The target is an Hpt domain protein from Paraburkholderia.

Target sequence: MKPVGATKQAGFAGDPHLLQQKALELAGGDHVTARRLLEMIAQTDRTALAALRDSFRTASWDGVGSAAHRIAGSARMLECHEVFALLTRLEAAARGRDIVLATALLPHVADALGELGASIGKALTSTD

Starting nanobody, numbered sequentially along the chain: EVQLVESGGGVVQPGGSLRLSCAASGRTSRSLAMYWYRQAAGIERELIASITSKGSTFYVDSVKGRFTISRDNSENTMYLQMNSLRAEDTGLYYCASFNTSSSRFDEAYDDWGQGTLVTVSS

Backbone model:
Amino acid sequence: MKPVGATKQAGFAGDPHLLQQKALELAGGDHVTARRLLEMIAQTDRTALAALRDSFRTASWDGVGSAAHRIAGSARMLECHEVFALLTRLEAAARGRDIVLATALLPHVADALGELGASIGKALTSTD
Amino acid sequence: EVQLVESGGGVVQPGGSLRLSCAASGRTSRSLAMYWYRQAAGIERELIASITSKGSTFYVDSVKGRFTISRDNSENTMYLQMNSLRAEDTGLYYCASFNTSSSRFDEAYDDWGQGTLVTVSS
Repeated sequence: MKPVGATKQAGFAGDPHLLQQKALELAGGDHVTARRLLEMIAQTDRTALAALRDSFRTASWDGVGSAAHRIAGSARMLECHEVFALLTRLEAAARGRDIVLATALLPHVADALGELGASIGKALTSTD
Repeated sequence: EVQLVESGGGVVQPGGSLRLSCAASGRTSRSLAMYWYRQAAGIERELIASITSKGSTFYVDSVKGRFTISRDNSENTMYLQMNSLRAEDTGLYYCASFNTSSSRFDEAYDDWGQGTLVTVSS
């Protein structure tokens, strides 16, 4: 089922306010914990993207799968549907040794993580 | 309902050029990535090029330098410019879009066009 008008009703829409709301919900209403969660996710995603790139360069498909799995988990927590879909597809491609598809997915993943990182940055600037 | 419609296929001599188009009719979905695939007779469909919404591209080695993927976000249309065509480029060319449901995390799916035939023959 395709959403109409590219609407994001339950997840990431590039909107820092939705990220703040979700992080606060996960943190049980504690603003300090919500901020720390967003900071941890942003750092984890940056580290995992670097690991993805290294794993592609060394042809470590287990490494690609593991890094993709971690980012997909973070994306599910924040309800970032786009990131989750891309990373689960990348994980599946790596595990299935569909190297052409895995390689084709890397620029899409990088774009999506860049957008998420920018939105997290805005959310962190706004929470204080 | 969103449909992908390819056009621009035809018969061309080796060394010739063709430009394929993929138009999204009624496109209101969140497309994460768009792709061109091709299928030669007796062979599984193969990915040959992709493009992100920001314009980042990927090409398989066999088409790199000869094919150029692009998209016009204002018209929801993706293109494949094919230059220096060879006999081995003959096949059905499919446009595909990788999409996600906004309401279900475990549901991602592809939309496919019907294919447009490219024949490279002397």

Every structure and binding effect here is computed rather than measured.

What does p.Ser102Leu do in the binder's CDR3? Predicted binding is essentially unchanged. The serine only grazes target Ala10, and the leucine makes similarly faint contact with target Ala6. The larger side chain seems to find nowhere to bury itself, so the starting design remains the reference, the best design so far.

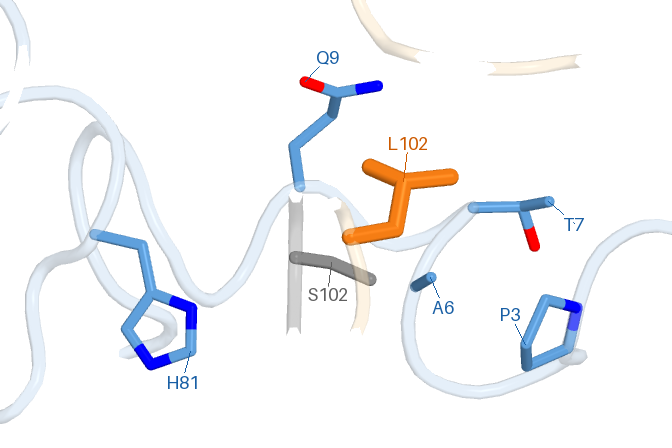
Close-up of p.Ser102Leu, with the old side chain gray, the new one orange, and target residues including Ala6, Gln9 and His81 blue. In every panel, a dashed line is a polar contact in that particular model; some don't hold up in repeat predictions, and the text doesn't count them.

How does p.Thr100Ile fare in the same loop? It outperforms the reference in silico. Threonine just brushes target Ala85, whereas isoleucine rests against target His81. The pose also shifts, and binder Phe105 loses its contact with target Arg76. Nonpolar surface against the histidine ring plausibly outweighs that loss, and Ile100 is carried forward.

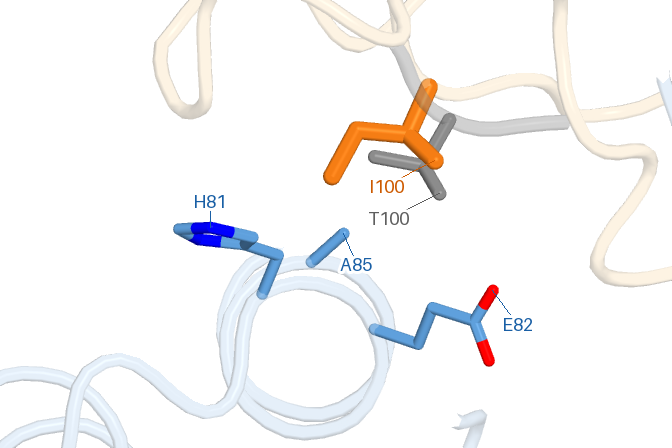
The p.Thr100Ile site with target His81, Glu82 and Ala85.

What happens with p.Asp110Gln, also in CDR3? Predicted binding is sharply reduced. Binder Asp110 forms a salt bridge with target Arg89, and the glutamine variant cannot be placed reliably on the target. Glutamine can form hydrogen bonds but carries no charge, which suggests that the charge pairing matters. Asp110 stays.

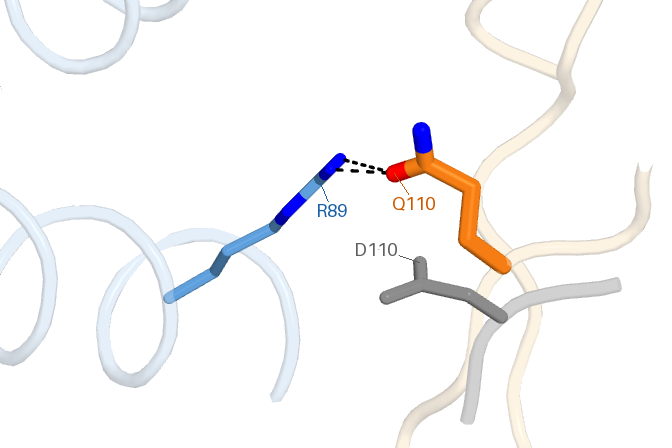
The p.Asp110Gln site with target Arg89.

What is the effect of p.Ser50Leu in CDR2? It is computed to be highly unfavorable and is dropped. In the reference, the serine lies at the edge of contact with target Ala104 and His108. With leucine, no dependable binding mode emerges, possibly because a larger side chain has no room so near the target helix.

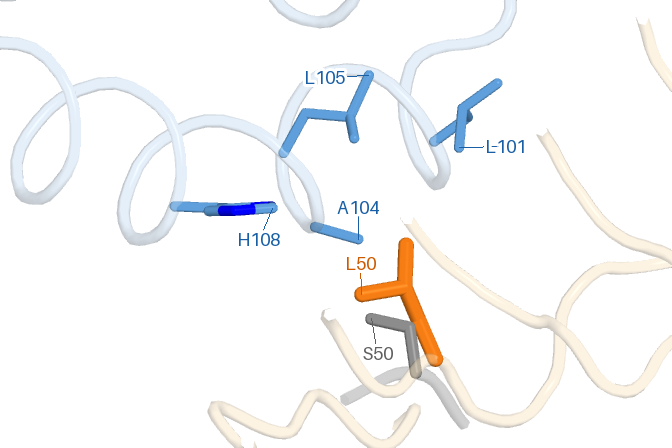
A view of p.Ser50Leu with target Leu101, Ala104, Leu105 and His108.

Does p.Ser31Ile in CDR1 change anything? It is predicted to be harmless, with no clear benefit. Neither side chain makes lasting contact with the target. Next door, binder Arg30 loses its packing and salt bridge with target Glu82, apparently at little net cost. The reference stays the same.

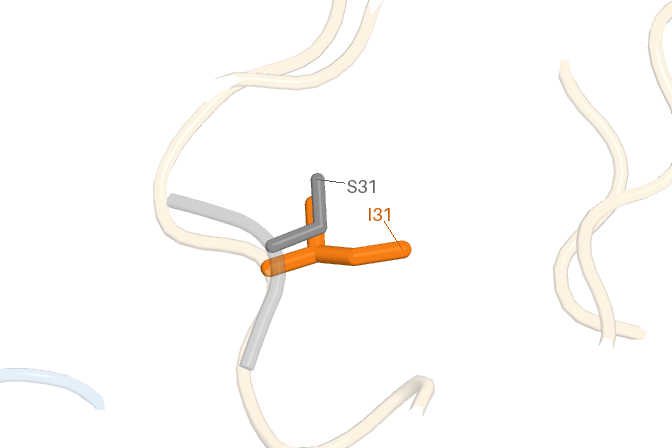
Close-up of p.Ser31Ile, with no target residue near enough to draw.

What about the CDR1 pair p.Gly26Asp + p.Ser31Ile? Predicted binding is improved, and both mutations join the reference. Neither position touches the target consistently, before or after, although binder Ile100 gains contact with target Glu82. Since Ile31 alone makes little difference, the comparison points to Asp26, either by itself or together with Ile31. Replacing a flexible glycine might steady the loop, but the contacts at these sites do not explain the gain.

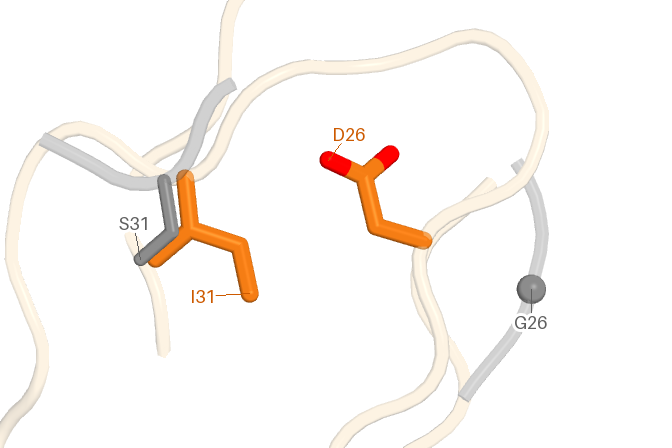
The p.Gly26Asp + p.Ser31Ile sites, with the old binder laid onto the new pose and no target residue near enough to draw.

How does p.Ser56Ile + p.Phe58Arg play out in CDR2? The pair underperforms badly in silico and is set aside. Binder Ser56 only skims target Pro107 and Asp111, while Phe58 lies against target Val100, Thr103 and Ala104. The variant has no trustworthy modelled pose. A charged arginine would seem a poor match for that largely nonpolar patch, but this step cannot separate the two mutations.

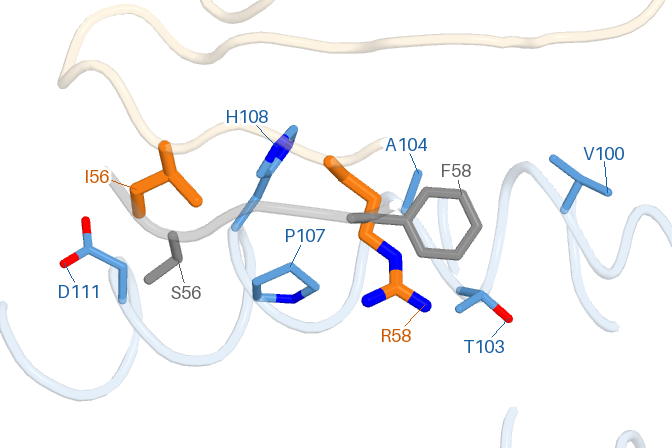
The p.Ser56Ile + p.Phe58Arg sites with target residues including Val100, Ala104, Pro107 and Asp111.

What follows from p.Tyr35Val at the end of CDR1? The mutation is predicted to be very harmful. Tyrosine reaches target Leu101, whereas valine makes no persistent contact. The short, branched side chain probably cannot span the gap that the ring fills, so the reference keeps its tyrosine.

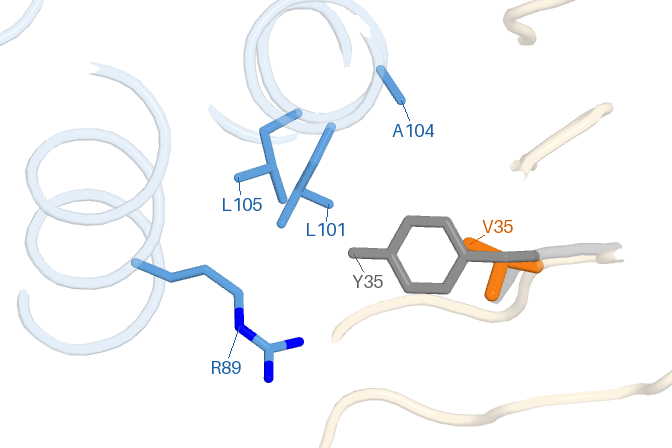
A view of p.Tyr35Val with target Arg89, Leu101, Ala104 and Leu105.

Where does p.Thr52Ile + p.Phe58Lys in CDR2 lead? Predicted binding is greatly reduced, and neither mutation is kept. Binder Thr52 sits against target Pro107, His108 and Asp111, and hydrogen bonds to that aspartate. Isoleucine removes the hydroxyl, while lysine replaces the ring beside target Val100, Thr103 and Ala104 with a flexible, charged chain. Either could explain why the variant finds no convincing placement.

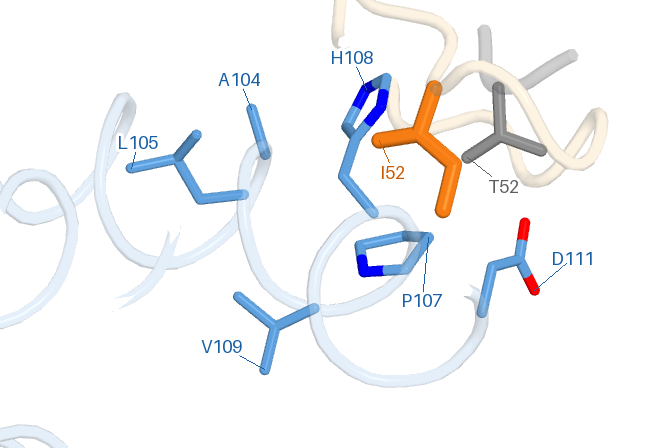
The p.Thr52Ile site, with the variant laid onto the earlier design's pose and target residues including Pro107, His108 and Asp111.

What does p.Asp106Tyr do in CDR3? It leaves predicted binding about where it was. The aspartate has no regular partner on the target, and the tyrosine leans against target His81. An extra contact is not necessarily an extra benefit: this one may be too exposed to add much. The reference retains Asp106.

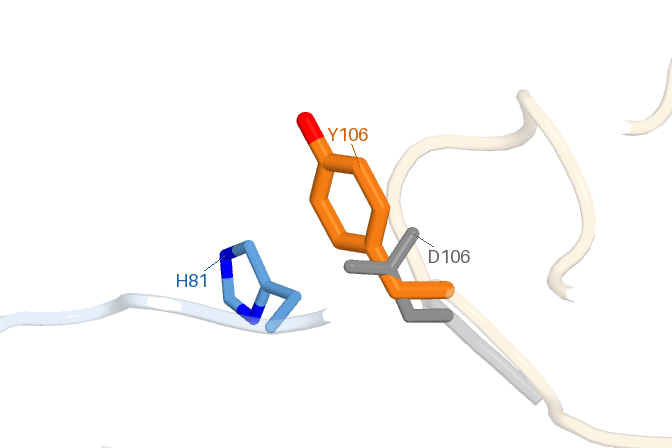
The p.Asp106Tyr site with target His81.

How about p.Leu32Pro + p.Phe58His, spanning CDR1 and CDR2? This step is computed to be strongly unfavorable and is discarded. In the reference, binder Leu32 contacts target Glu82 and Leu86, and Phe58 covers the patch around target Ala104. The variant's position on the target is uncertain. Proline could distort CDR1, and histidine is a smaller, more polar ring than phenylalanine, so both may contribute.

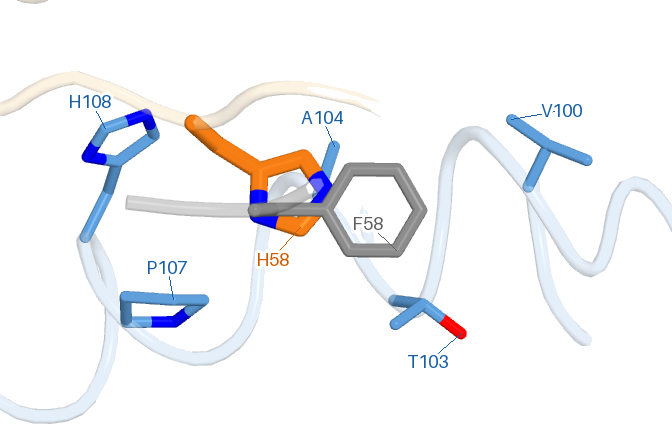
Close-up of p.Phe58His with target residues including Val100, Thr103 and Ala104.

What does p.Thr52Ile do on its own? It underperforms by a wide margin in silico. Isoleucine touches target Phe12 and His108, but gives up threonine's contact with target Pro107 and its hydrogen bond to Asp111. The pose moves, separating binder Leu32 from target Leu86, binder Ala33 from target His108, and binder Tyr35 from target Leu101. The small, polar threonine appears to help align the wider interface, and it stays. The same swap is predicted to be helpful at position 100, a reminder of how much the surroundings matter.

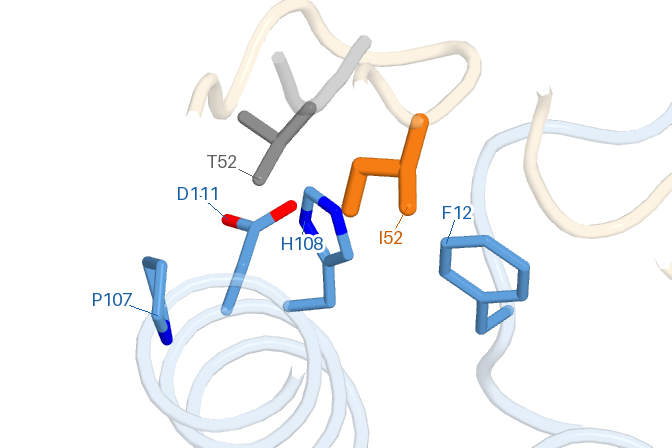
A view of p.Thr52Ile with target Phe12, Pro107, His108 and Asp111.

What comes of p.Phe58Leu + p.Asp106Thr, in CDR2 and CDR3? Predicted binding is much reduced, so the pair is dropped. Leucine still meets target Thr103 and Ala104 but trades Val100 for Pro107, and binder framework residue Leu47 loses contact with target Leu101. The new Thr106 only grazes target His81. Because position 106 tolerates tyrosine, losing the ring at 58 is the likelier cause, though neither mutation is tested alone.

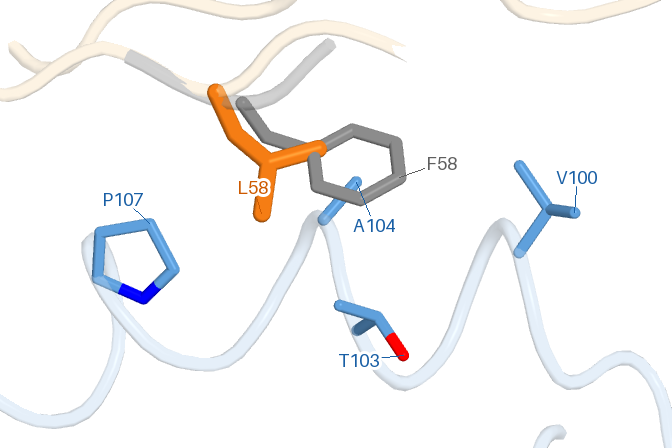
The p.Phe58Leu site with target Val100, Thr103, Ala104 and Pro107.

How does CDR2 respond to p.Ser50Arg? The change is predicted to be severely harmful and is not kept. Serine's light touch on target Ala104 and His108 gives way to a complex that cannot be modelled with confidence. Leucine and arginine differ greatly in chemistry yet fare alike here, which suggests that size is the shared problem, perhaps along with the missing hydroxyl.

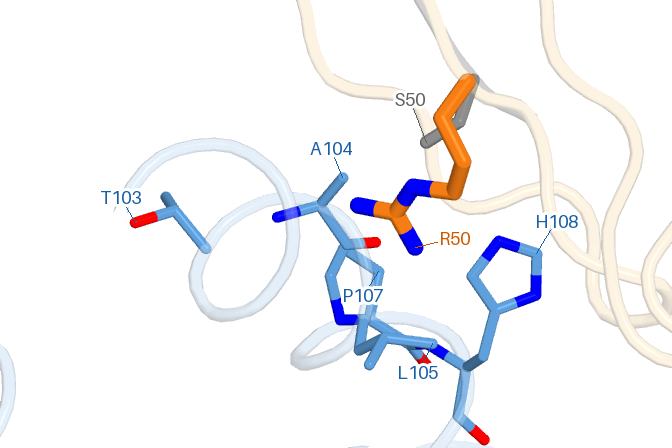
The p.Ser50Arg variant laid onto the earlier design's pose, with target residues including Ala104 and His108.

What is the result of p.Asp26Gly + p.Phe58Lys, in CDR1 and CDR2? The variant heavily underperforms the reference in silico and is set aside. It restores glycine at a site with no stable target contact and removes the ring facing target Val100, Thr103 and Ala104, leaving no reliable pose. Earlier designs dock with Gly26, so lysine is the stronger suspect, although the reversion may add to the loss.

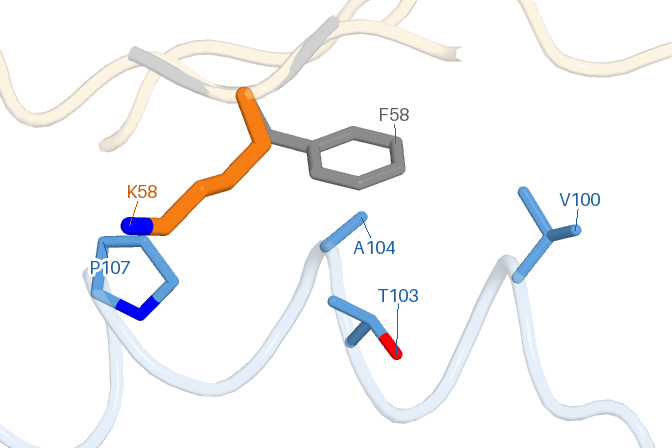
The p.Phe58Lys site, with the variant laid onto the earlier design's pose beside target Val100, Thr103, Ala104 and Pro107.

Does p.Ile100Leu in CDR3 make a difference? Predicted binding is effectively unchanged. Both isomers rest against target His81 and Glu82, so this site seems to accept a nonpolar side chain of that size wherever it branches. Ile100 remains in the reference.

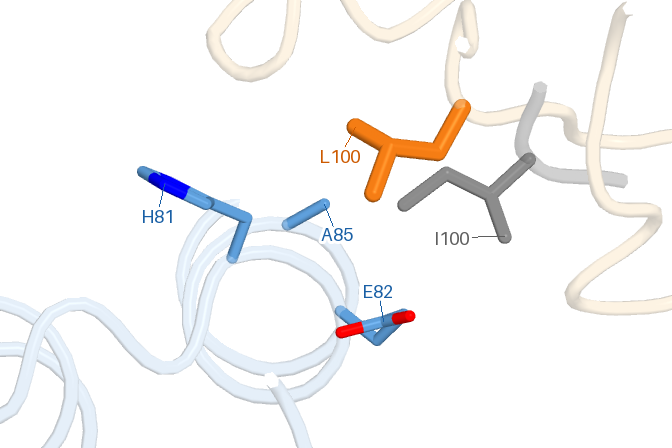
Close-up of p.Ile100Leu with target His81, Glu82 and Ala85.

What does p.Tyr35Phe do in CDR1? It is computed to be favorable and becomes the reference. Both rings contact target Leu101, so the contacts alone do not explain the gain. One reading that also fits the valine result is that this site needs the reach of a ring, while tyrosine's hydroxyl is costly to bury in nonpolar surroundings.

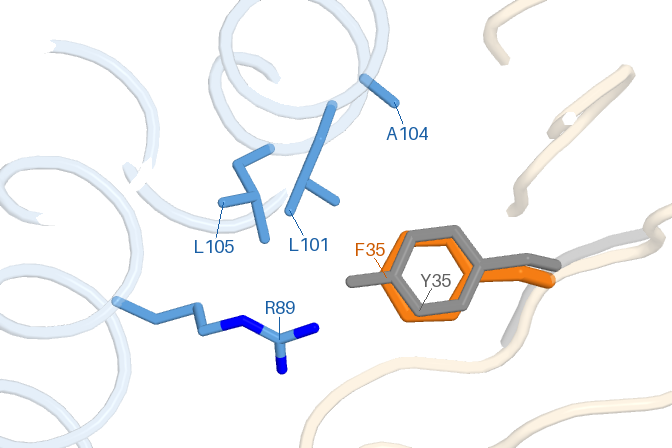
The p.Tyr35Phe site with target Arg89, Leu101, Ala104 and Leu105.

The best design overall carries p.Gly26Asp + p.Ser31Ile + p.Tyr35Phe + p.Thr100Ile. It far outperforms the starting nanobody in silico, and its interface is predicted with confidence.

Final sequence: EVQLVESGGGVVQPGGSLRLSCAASDRTSRILAMFWYRQAAGIERELIASITSKGSTFYVDSVKGRFTISRDNSENTMYLQMNSLRAEDTGLYYCASFNISSSRFDEAYDDWGQGTLVTVSS

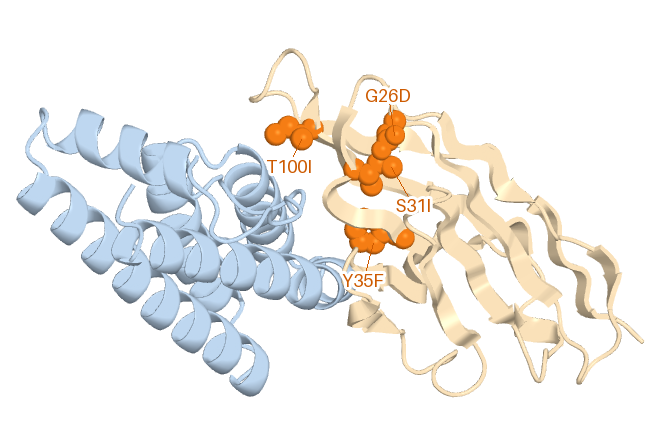
The whole final complex, with the target pale blue, the binder pale orange, and side chains that differ from the start as orange spheres.

The predictions favor a binder that covers the target's helical face with nonpolar side chains. Binder Phe35, Leu47 and Phe58 cover the patch formed by target Val100, Leu101, Thr103 and Ala104. Binder Leu32 and Phe98 meet the region around target Leu86, while isoleucine or leucine at binder position 100 suits target His81 and Glu82.

They also favor well-placed polar partners: a negative charge at binder position 110 for target Arg89, threonine at 52 for target Asp111, and a small serine at 50, which in the final model hydrogen bonds to target His108 and the backbone of Ala104. Binder Arg30 and Lys54 form salt bridges with target Glu82 and Glu115, respectively, though neither is tested directly. Away from the contacts, the binder's Asp26 and Ile31 are favored together.

The changes to avoid in the binder are bulk at 50, isoleucine at 52, a short side chain at 35 and loss of the charge at 110. Phe58 is best retained, since every variant replacing it is predicted to bind far worse, although each also carries a second mutation. Larger, more hydrophobic side chains at 102 and 106 bring no computed benefit.